# Reading a minibinder's interface, mutant by mutant

Our target is a fatty acid-binding protein-like protein from the oyster family, Ostreidae.

Target sequence: MAAFVGTWEDTGERENFEEFAKAMGQTPETTEMFRKVRNTLRYTVDGDTWTMCLTSSAQPGKEKVYTYRIGQEMKDTALDGKEIKNVITKVSENEMREEMKVKTDDSWTDYKLTRKVDGDTMTTTVSAFGQTMITKQRRK

Starting minibinder: GYSLRKLTKEEFDDLEKEASKVAASEDYDQELFVEIFDVIAYNAGKYMSSQVLFVFFGSKLFALRNN

Predicted starting complex, target first:
């Protein structure tokens, strides 16, 4: 999966953004607040250990670092203290899948993500609530 | 300007409305948006669900606090 190594900037392209947010039960105000947010992903690998560094245009100078191994569940805590679990698996040398579970109250919500690289373009899908949103990233 | 402080729910909701107006403006002021968003993010653990942040920050969620 060496094709993922490098830095990827959000292009701002969005498919089904508002319908996905609506299916989550989000208000138009919250949806509009995030319309301009752009994230940057930086992937590195050392042996079997992957690192994904996430930064955002909404929070300059801050970063979130995720360290994981393919196929191994990682755990994290969201801003509201809720548990997050994620498993990242290889589909091909140019495609990965993330199966993420986010705890809400006494239940878990499942998010399925795919990331696929084609040269200098990455396409990310996010599926939940019967909807799929698409974003795109460009290699820097 | 905006200072990092704990907000009441009413103050948080008002700040979200302000941020949404800034984000929707044709003359988008990113520096102002970032200032407002810092305060929203500082308070998000109390008033905003992880699903909201997850959708709009992609598949990964941020911890905004310094440890």

Every structure and binding outcome here comes from computation, and none has been measured.

## Helix 3 and helix 1

We begin with the starting design as the parent and make two mutations, S50K and F57N. Our model suggests that they severely hinder recognition of the target. Both lie in the binder's helix 3. In the parent, Ser50 rests against the target's Ala78 and makes a backbone hydrogen bond to Asp80, while Phe57 nestles against the target's Phe34, Val37 and Ser56. Lysine may be too long for the first site, and asparagine too polar for the second. The mutant has no reliably predicted pose, so these remain inferences. We keep the parent.

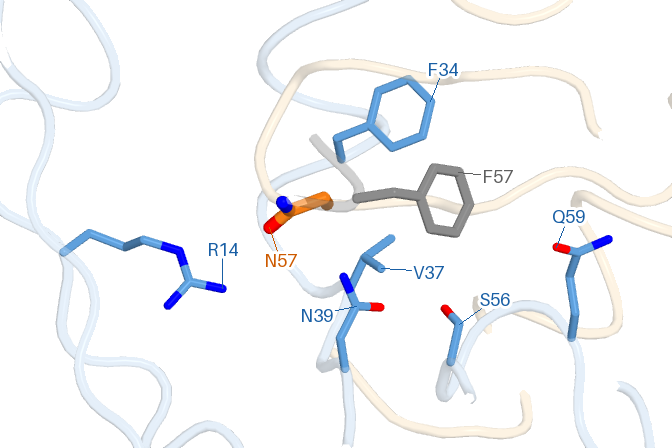
F57N, laid onto the parent's pose, with the old side chain in gray, the new one in orange, and target residues including Phe34, Val37 and Asn39 in blue. Only one of the repeated predictions is pictured each time, with dashes for its possible hydrogen bonds; the text goes by what most predictions agree on, which may be fewer bonds.

Next come A23T, in helix 1, and M48G, in the loop before helix 3. Modeling suggests that the binder loses much of its affinity. The parent's Ala23 forms a backbone hydrogen bond with target Lys36, and Met48 leans on target Phe34. The model cannot place this mutant with confidence. Plausibly, branched threonine suits the helix less well, while glycine removes a hydrophobic contact and loosens the loop.

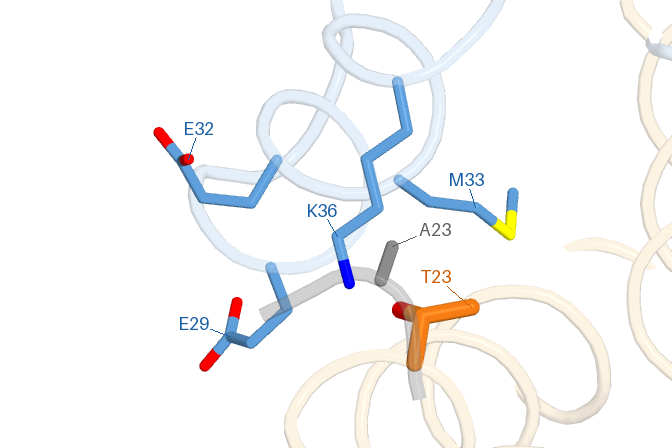
A23T beside target Glu29, Glu32, Met33 and Lys36.

For A44L with V52F, the predicted change in binding is a decrease. Ala44, in the binder's helix 2, only grazes target Leu79, and Val52, in helix 3, fits against target Gln26 and Phe34. Both replacements are hydrophobic and larger, so crowding is a reasonable guess, although we have no trustworthy pose to check it against.

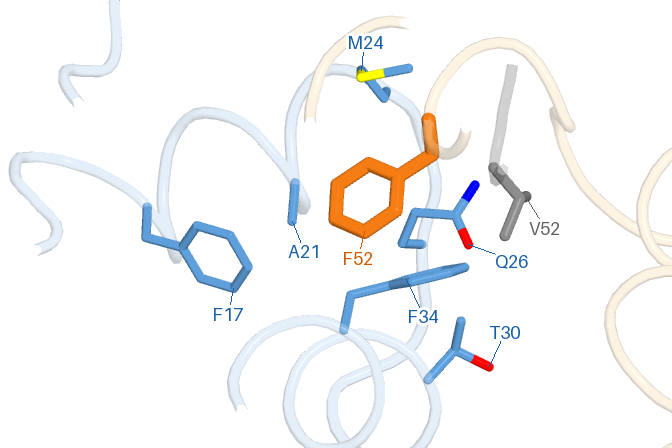
V52F among target Met24, Gln26, Thr30 and Phe34.

Now take A19Y with A41N. Predicted binding moves sharply downward. The binder's Ala19 lies against target Met33, and Ala41, in helix 2, just reaches target Gln59. Alanine favors helices and lets surfaces approach closely. Tyrosine may hold them apart, and asparagine may weaken its helix, but the mutant's placement is too uncertain to say.

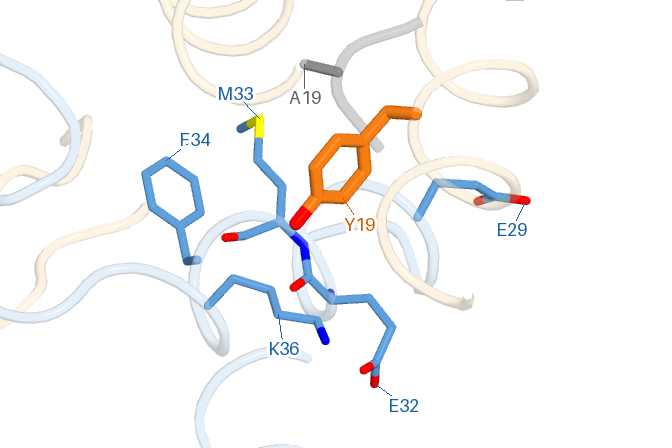
A19Y near target Glu32, Met33 and Lys36.

For the G45P and R65L mutant, the interface is predicted to bind better. At binder position 45, in helix 2, proline brushes target Leu79 much as glycine does. In helix 4, Arg65 has no lasting contact, whereas Leu65 settles against target Gln59 and makes a backbone hydrogen bond to it.

The whole binder also shifts. Its Lys17 gains contact with target Glu29, its Gln30 with the backbone of Ser57, and its Phe37 with Met33, while its Glu16 leaves Met33. The benefit could come from either mutation or from this reseating. We carry both forward in the new parent.

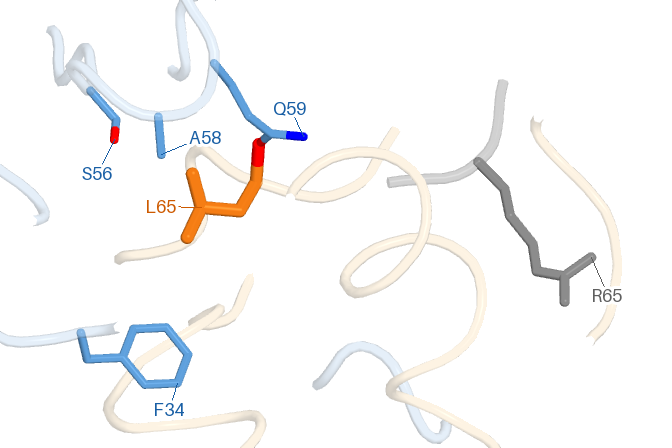
R65L near target Ala58 and Gln59, with the old binder laid onto the new pose.

Introduced into this parent, A24R and Q51I are a large predicted setback for binding. Ala24, in helix 1, hardly meets target Glu32, while Gln51, in helix 3, lies against target Met24 and Phe129. You might expect arginine to suit an acidic neighbor and isoleucine to suit greasy ones, yet no convincing pose emerges. The parent's contacts do not explain this result.

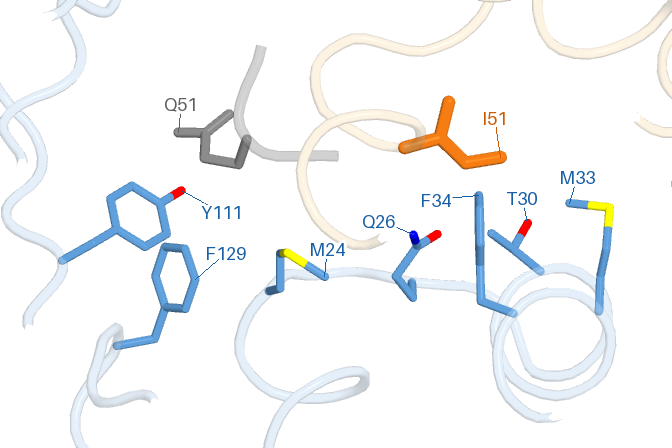
Q51I, laid onto the parent's pose, near target Met24, Tyr111 and Phe129.

## Helix 1 and helix 4

Consider E16I with L61D. Our model suggests that this pair greatly enhances recognition of the target. In helix 1, Glu16 trades a hydrogen bond to target Thr30 for isoleucine's packing across Glu29, Thr30 and Met33. That also removes a negative charge beside the target's Glu29. In helix 4, Leu61 has no stable partner, but Asp61 forms a salt bridge with target Lys64.

The pose shifts too, bringing binder Met48 onto target Phe34, and binder Gln51 onto target Val102 and Tyr111. Both mutations make chemical sense, and we cannot divide the credit. This mutant becomes the parent.

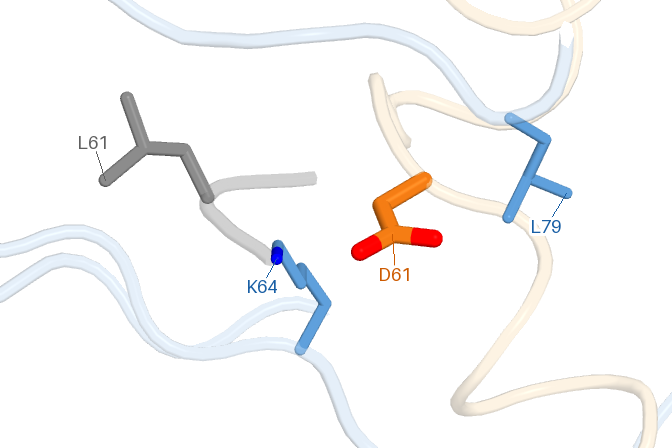
L61D beside target Lys64 and Leu79, with the old binder laid onto the new pose.

Upon D61M and N66Y, modeling suggests that the binder loses a great deal of affinity. Methionine is uncharged, so it cannot keep Asp61's salt bridge to target Lys64. Asn66, in the binder's tail, only skims target Lys62 and Leu79, and tyrosine adds bulk there. The missing charge is a tempting explanation, but we have no dependable pose to support it.

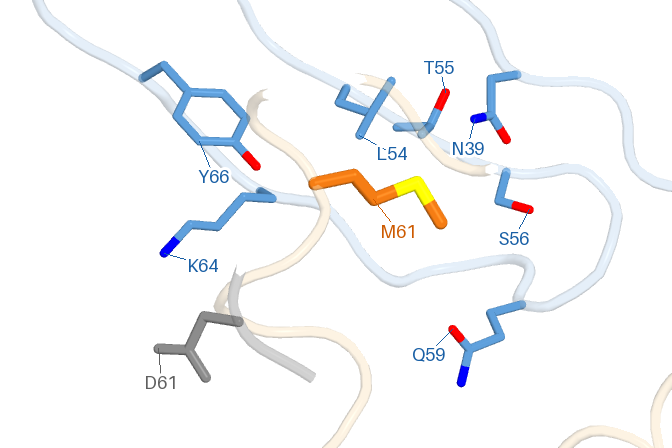
D61M, laid onto the parent's pose, near target Leu54, Lys64 and Tyr66.

With I16N and S20R, both in helix 1, the computed change in binding is a large decrease. Asparagine is a poor substitute for isoleucine's hydrophobic surface against target Thr30 and Met33. Ser20 sits against target Glu29, where arginine could in principle pair with the acid but may lack room. The model finds no clear way to seat this mutant.

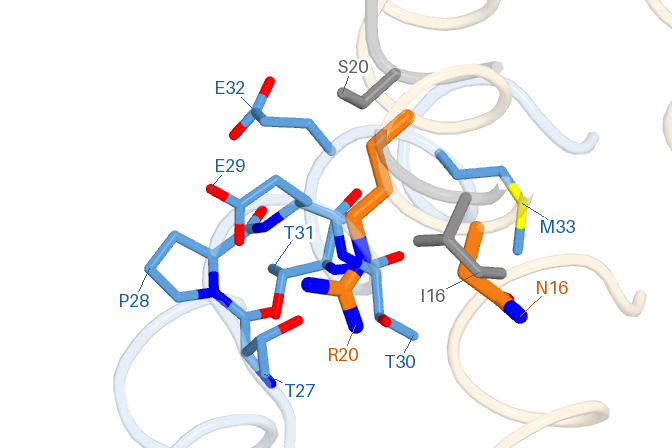
I16N and S20R, laid onto the parent's pose, facing target Glu29, Thr30 and Met33.

## Helix 2 and its neighbors

What about F33M with S50K? The predicted direction is steeply downward. In helix 2, Phe33 covers target Met33 and Val37, whereas its replacement scarcely reaches target Met33. At binder position 50, lysine gives up serine's hydrogen bond to target Asp80. It gains a salt bridge with target Asp105 and packing on Thr104, but comes close to the like charge of Lys82, and the pose shifts. A new salt bridge, then, is no guarantee of a better design.

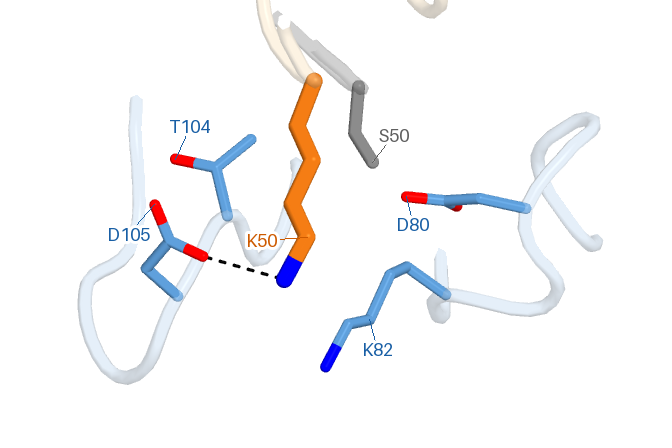
S50K among target Asp80, Lys82, Thr104 and Asp105, with the old binder laid onto the new pose.

When F33M is paired with L64A instead, the interface is expected to bind far worse. This time the new methionine holds no steady contact at all. In helix 4, Leu64's contact with target Lys64 gives way to alanine against Leu79. Binder Val34 and Phe37 also let go of target Ala58 and Gln59, respectively. The shared F33M suggests that the aromatic ring helps seat helix 2, though neither mutant tests it alone.

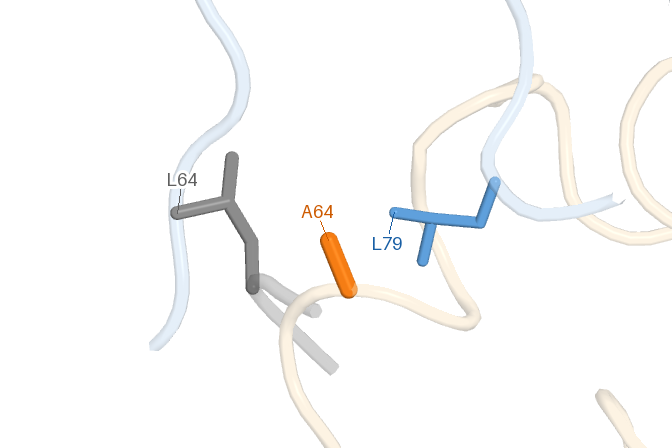
L64A beside target Leu79, with the old binder laid onto the new pose.

## Helix 4 and the target's strands

Introduced together, K60P and F62E are a predicted improvement for binding. At the start of helix 4, Lys60 touches target Tyr66 and Ile84, and proline keeps only the Ile84 contact. Proline is often comfortable at the beginning of a helix and may steady this turn. Binder position 62 moves from target Leu79 to Lys64, a sensible neighbor for glutamate, although the modeled contact is packing rather than a salt bridge.

Elsewhere, binder Phe33 adds contacts with target Lys36 and Ala58, and binder Phe57 switches its backbone hydrogen bond from target Asn39 to Lys64. Notice that the binder's Asp61 loses its salt bridge and now sits near target Asp76, a like charge. We take this mutant as the parent.

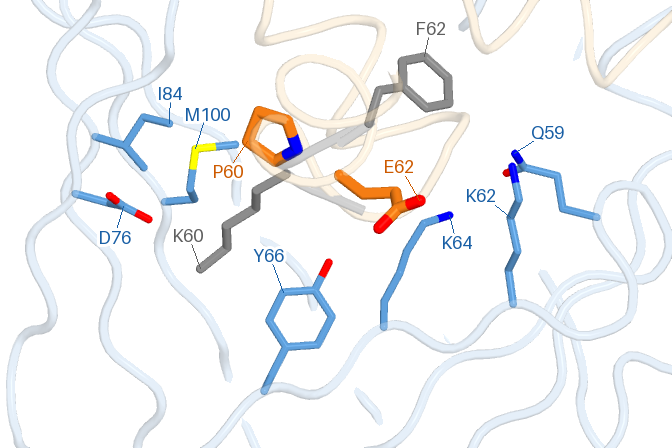
K60P and F62E with target Lys64, Tyr66, Asp76 and Ile84.

Next we have V55I with D61L, and our model suggests that they hinder recognition. In helix 3, isoleucine keeps valine's contact with target Met24 but exchanges Tyr111 for Val126. Leu61 removes the like charge beside target Asp76, yet only brushes Leu79. Binder Asp38 loses its salt bridge to target Lys62, and binder Phe57 its hydrogen bond to Lys64. Those losses may outweigh any relief from repulsion.

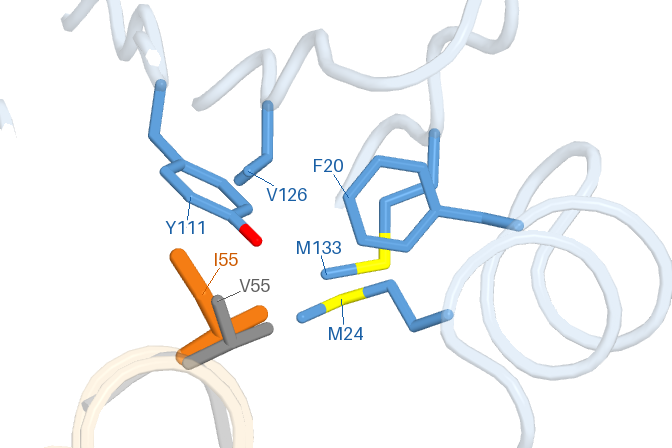
V55I among target Met24, Tyr111 and Val126.

Upon D61E and E62K, modeling suggests that the binder loses affinity. The longer acid at position 61 still lies near target Asp76. Lysine at position 62 largely withdraws from target Lys64, as we might expect of two positive charges. The salt bridge from binder Asp38 to target Lys62 disappears here too.

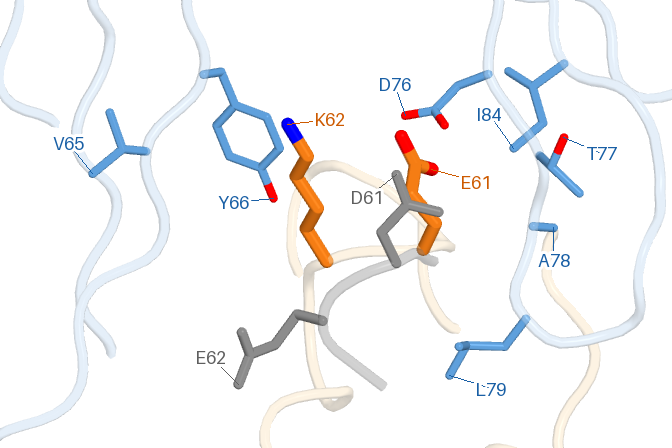
D61E and E62K near target Tyr66, Asp76 and Leu79.

For F37T with D61F, the expected change in binding is a decrease. In helix 2, Phe37 spans target Met33, Val37, Ala58 and Gln59. Threonine adds a hydrogen bond to the backbone of Ala58 but no longer reaches Val37 or Gln59. Meanwhile the binder's new Phe61 lies against target Tyr66, Asp76, Ile84 and Asn86. That packing may not repay a looser helix 2, where Phe33 and Val34 lose target Ala58 and Asp38 loses its salt bridge.

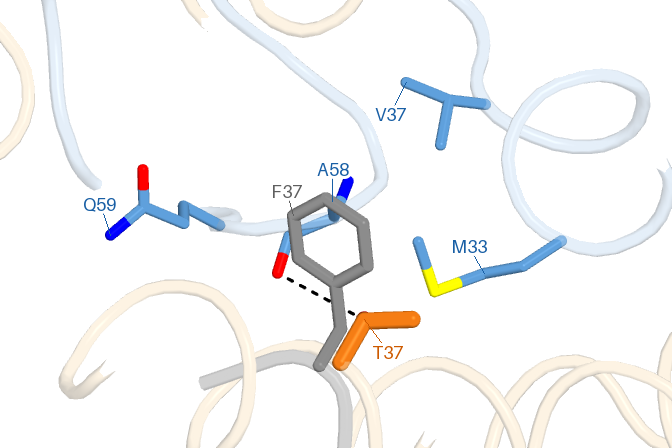
F37T facing target Met33, Val37, Ala58 and Gln59.

## Helix 1 and the connecting loops

Back in helix 1, A19R and A23G send predicted binding far downward. The parent's alanines sit against target Met33 and Lys36, respectively. Arginine brings bulk and charge to a hydrophobic contact, while glycine removes a methyl group and tends to destabilize helices. Either could matter, and the model offers no firm pose to help us choose.

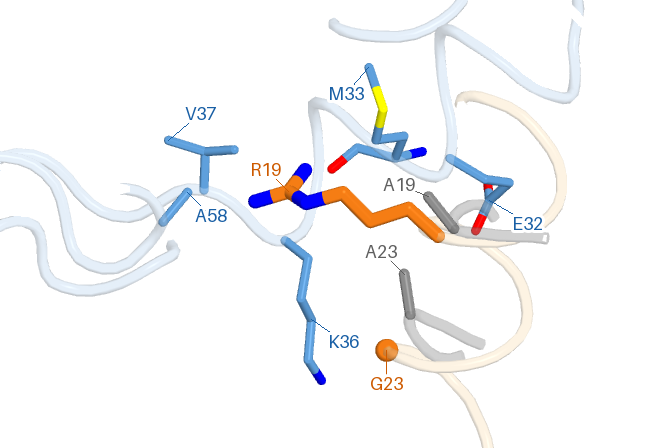
A19R and A23G, laid onto the parent's pose, near target Glu32, Met33 and Lys36.

For the S59L and L65F mutant, the interface is computed to bind worse. Ser59, in the loop before helix 4, tucks against target Lys64 and Tyr66 and makes a backbone hydrogen bond to the latter. Leucine loses that bond and keeps only a glancing contact, which suggests that this loop needs a small residue. At binder position 65, neither leucine nor phenylalanine now engages the target consistently.

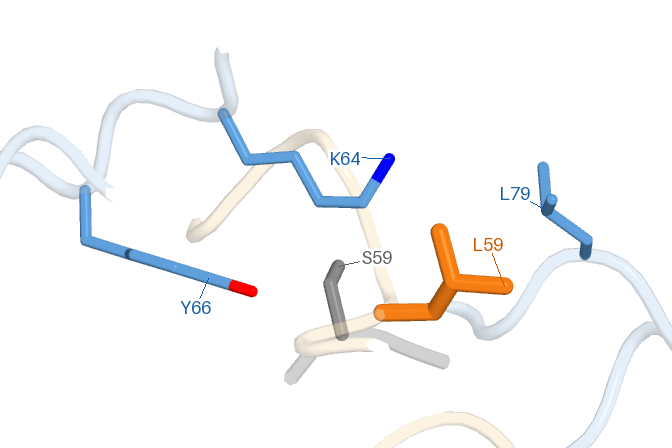
S59L beside target Lys64, Tyr66 and Leu79.

Introduced into the same parent, S20N and Y28R are a major predicted setback for binding. Where Ser20 simply touches target Glu29, asparagine makes hydrogen bonds to the backbone of Glu29 and Met33. In the loop after helix 1, Tyr28 lies along target Lys36, while arginine finds no lasting partner, perhaps because that lysine repels it. Binder Ile16 also loses target Thr30, and binder Phe33 loses Val37. The added hydrogen bonds apparently do not compensate.

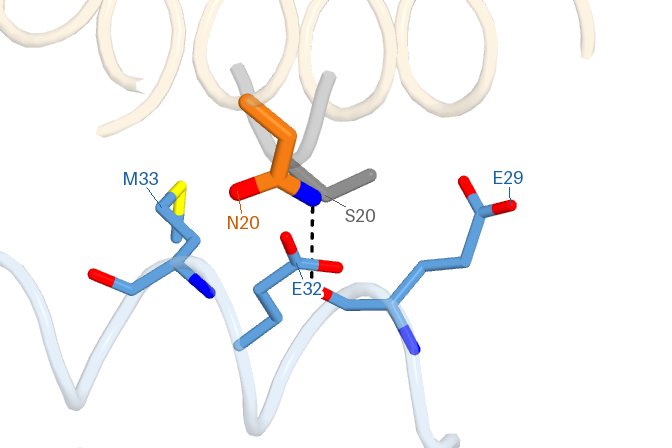
S20N beside target Glu29, Glu32 and Met33.

## What this target wants

The best design of the series carries E16I, G45P, K60P, L61D, F62E and R65L. It is predicted to bind far better than the start, and its interface is modeled with confidence.

Its sequence is: GYSLRKLTKEEFDDLIKEASKVAASEDYDQELFVEIFDVIAYNAPKYMSSQVLFVFFGSPDEALLNN

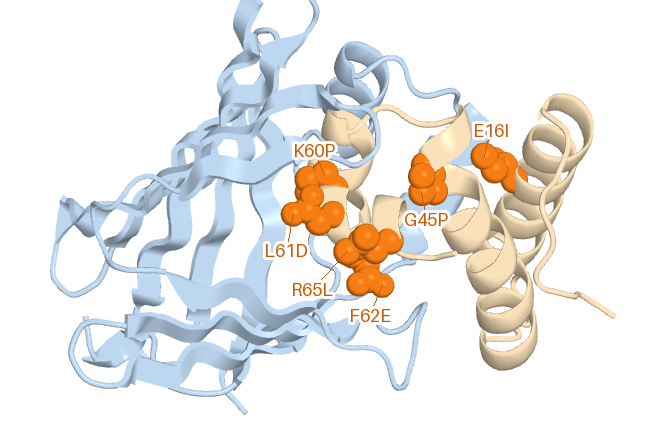
The whole final complex, with the target in pale blue, the binder in pale orange, and side chains that differ from the start as orange spheres.

Because the mutations come in pairs, our lessons about single positions are inferences. The predictions favor a hydrophobic core to the interface. Binder Phe33 and Phe37 cover target Met33, Val37 and Ala58. Binder Met48, Val52, Phe56 and Phe57 gather around target Phe34, while Phe54 and Val55 reach target Met100 and Met24, respectively. Mutants that remove the rings at 33, 37 or 57, or enlarge those valines, fare worse.

Along helix 1, the predictions favor hydrophobic isoleucine at 16, alanine at 19 and 23, and a small serine at 20, followed by Tyr28 against target Lys36. They also favor keeping the polar links from binder Asp38, Ser50 and Gln51 to target Lys62, Asp80 and Lys82, respectively.

Around the start of helix 4, they favor a small Ser59, a rigid Pro60, and acids at 61 and 62. Every mutant that replaces Asp61 ranks lower, although its final contacts do not tell us why.

Above all, the predictions advise against putting long, positively charged side chains at the binder's small contact positions, and against giving up aromatic packing for a new hydrogen bond or salt bridge.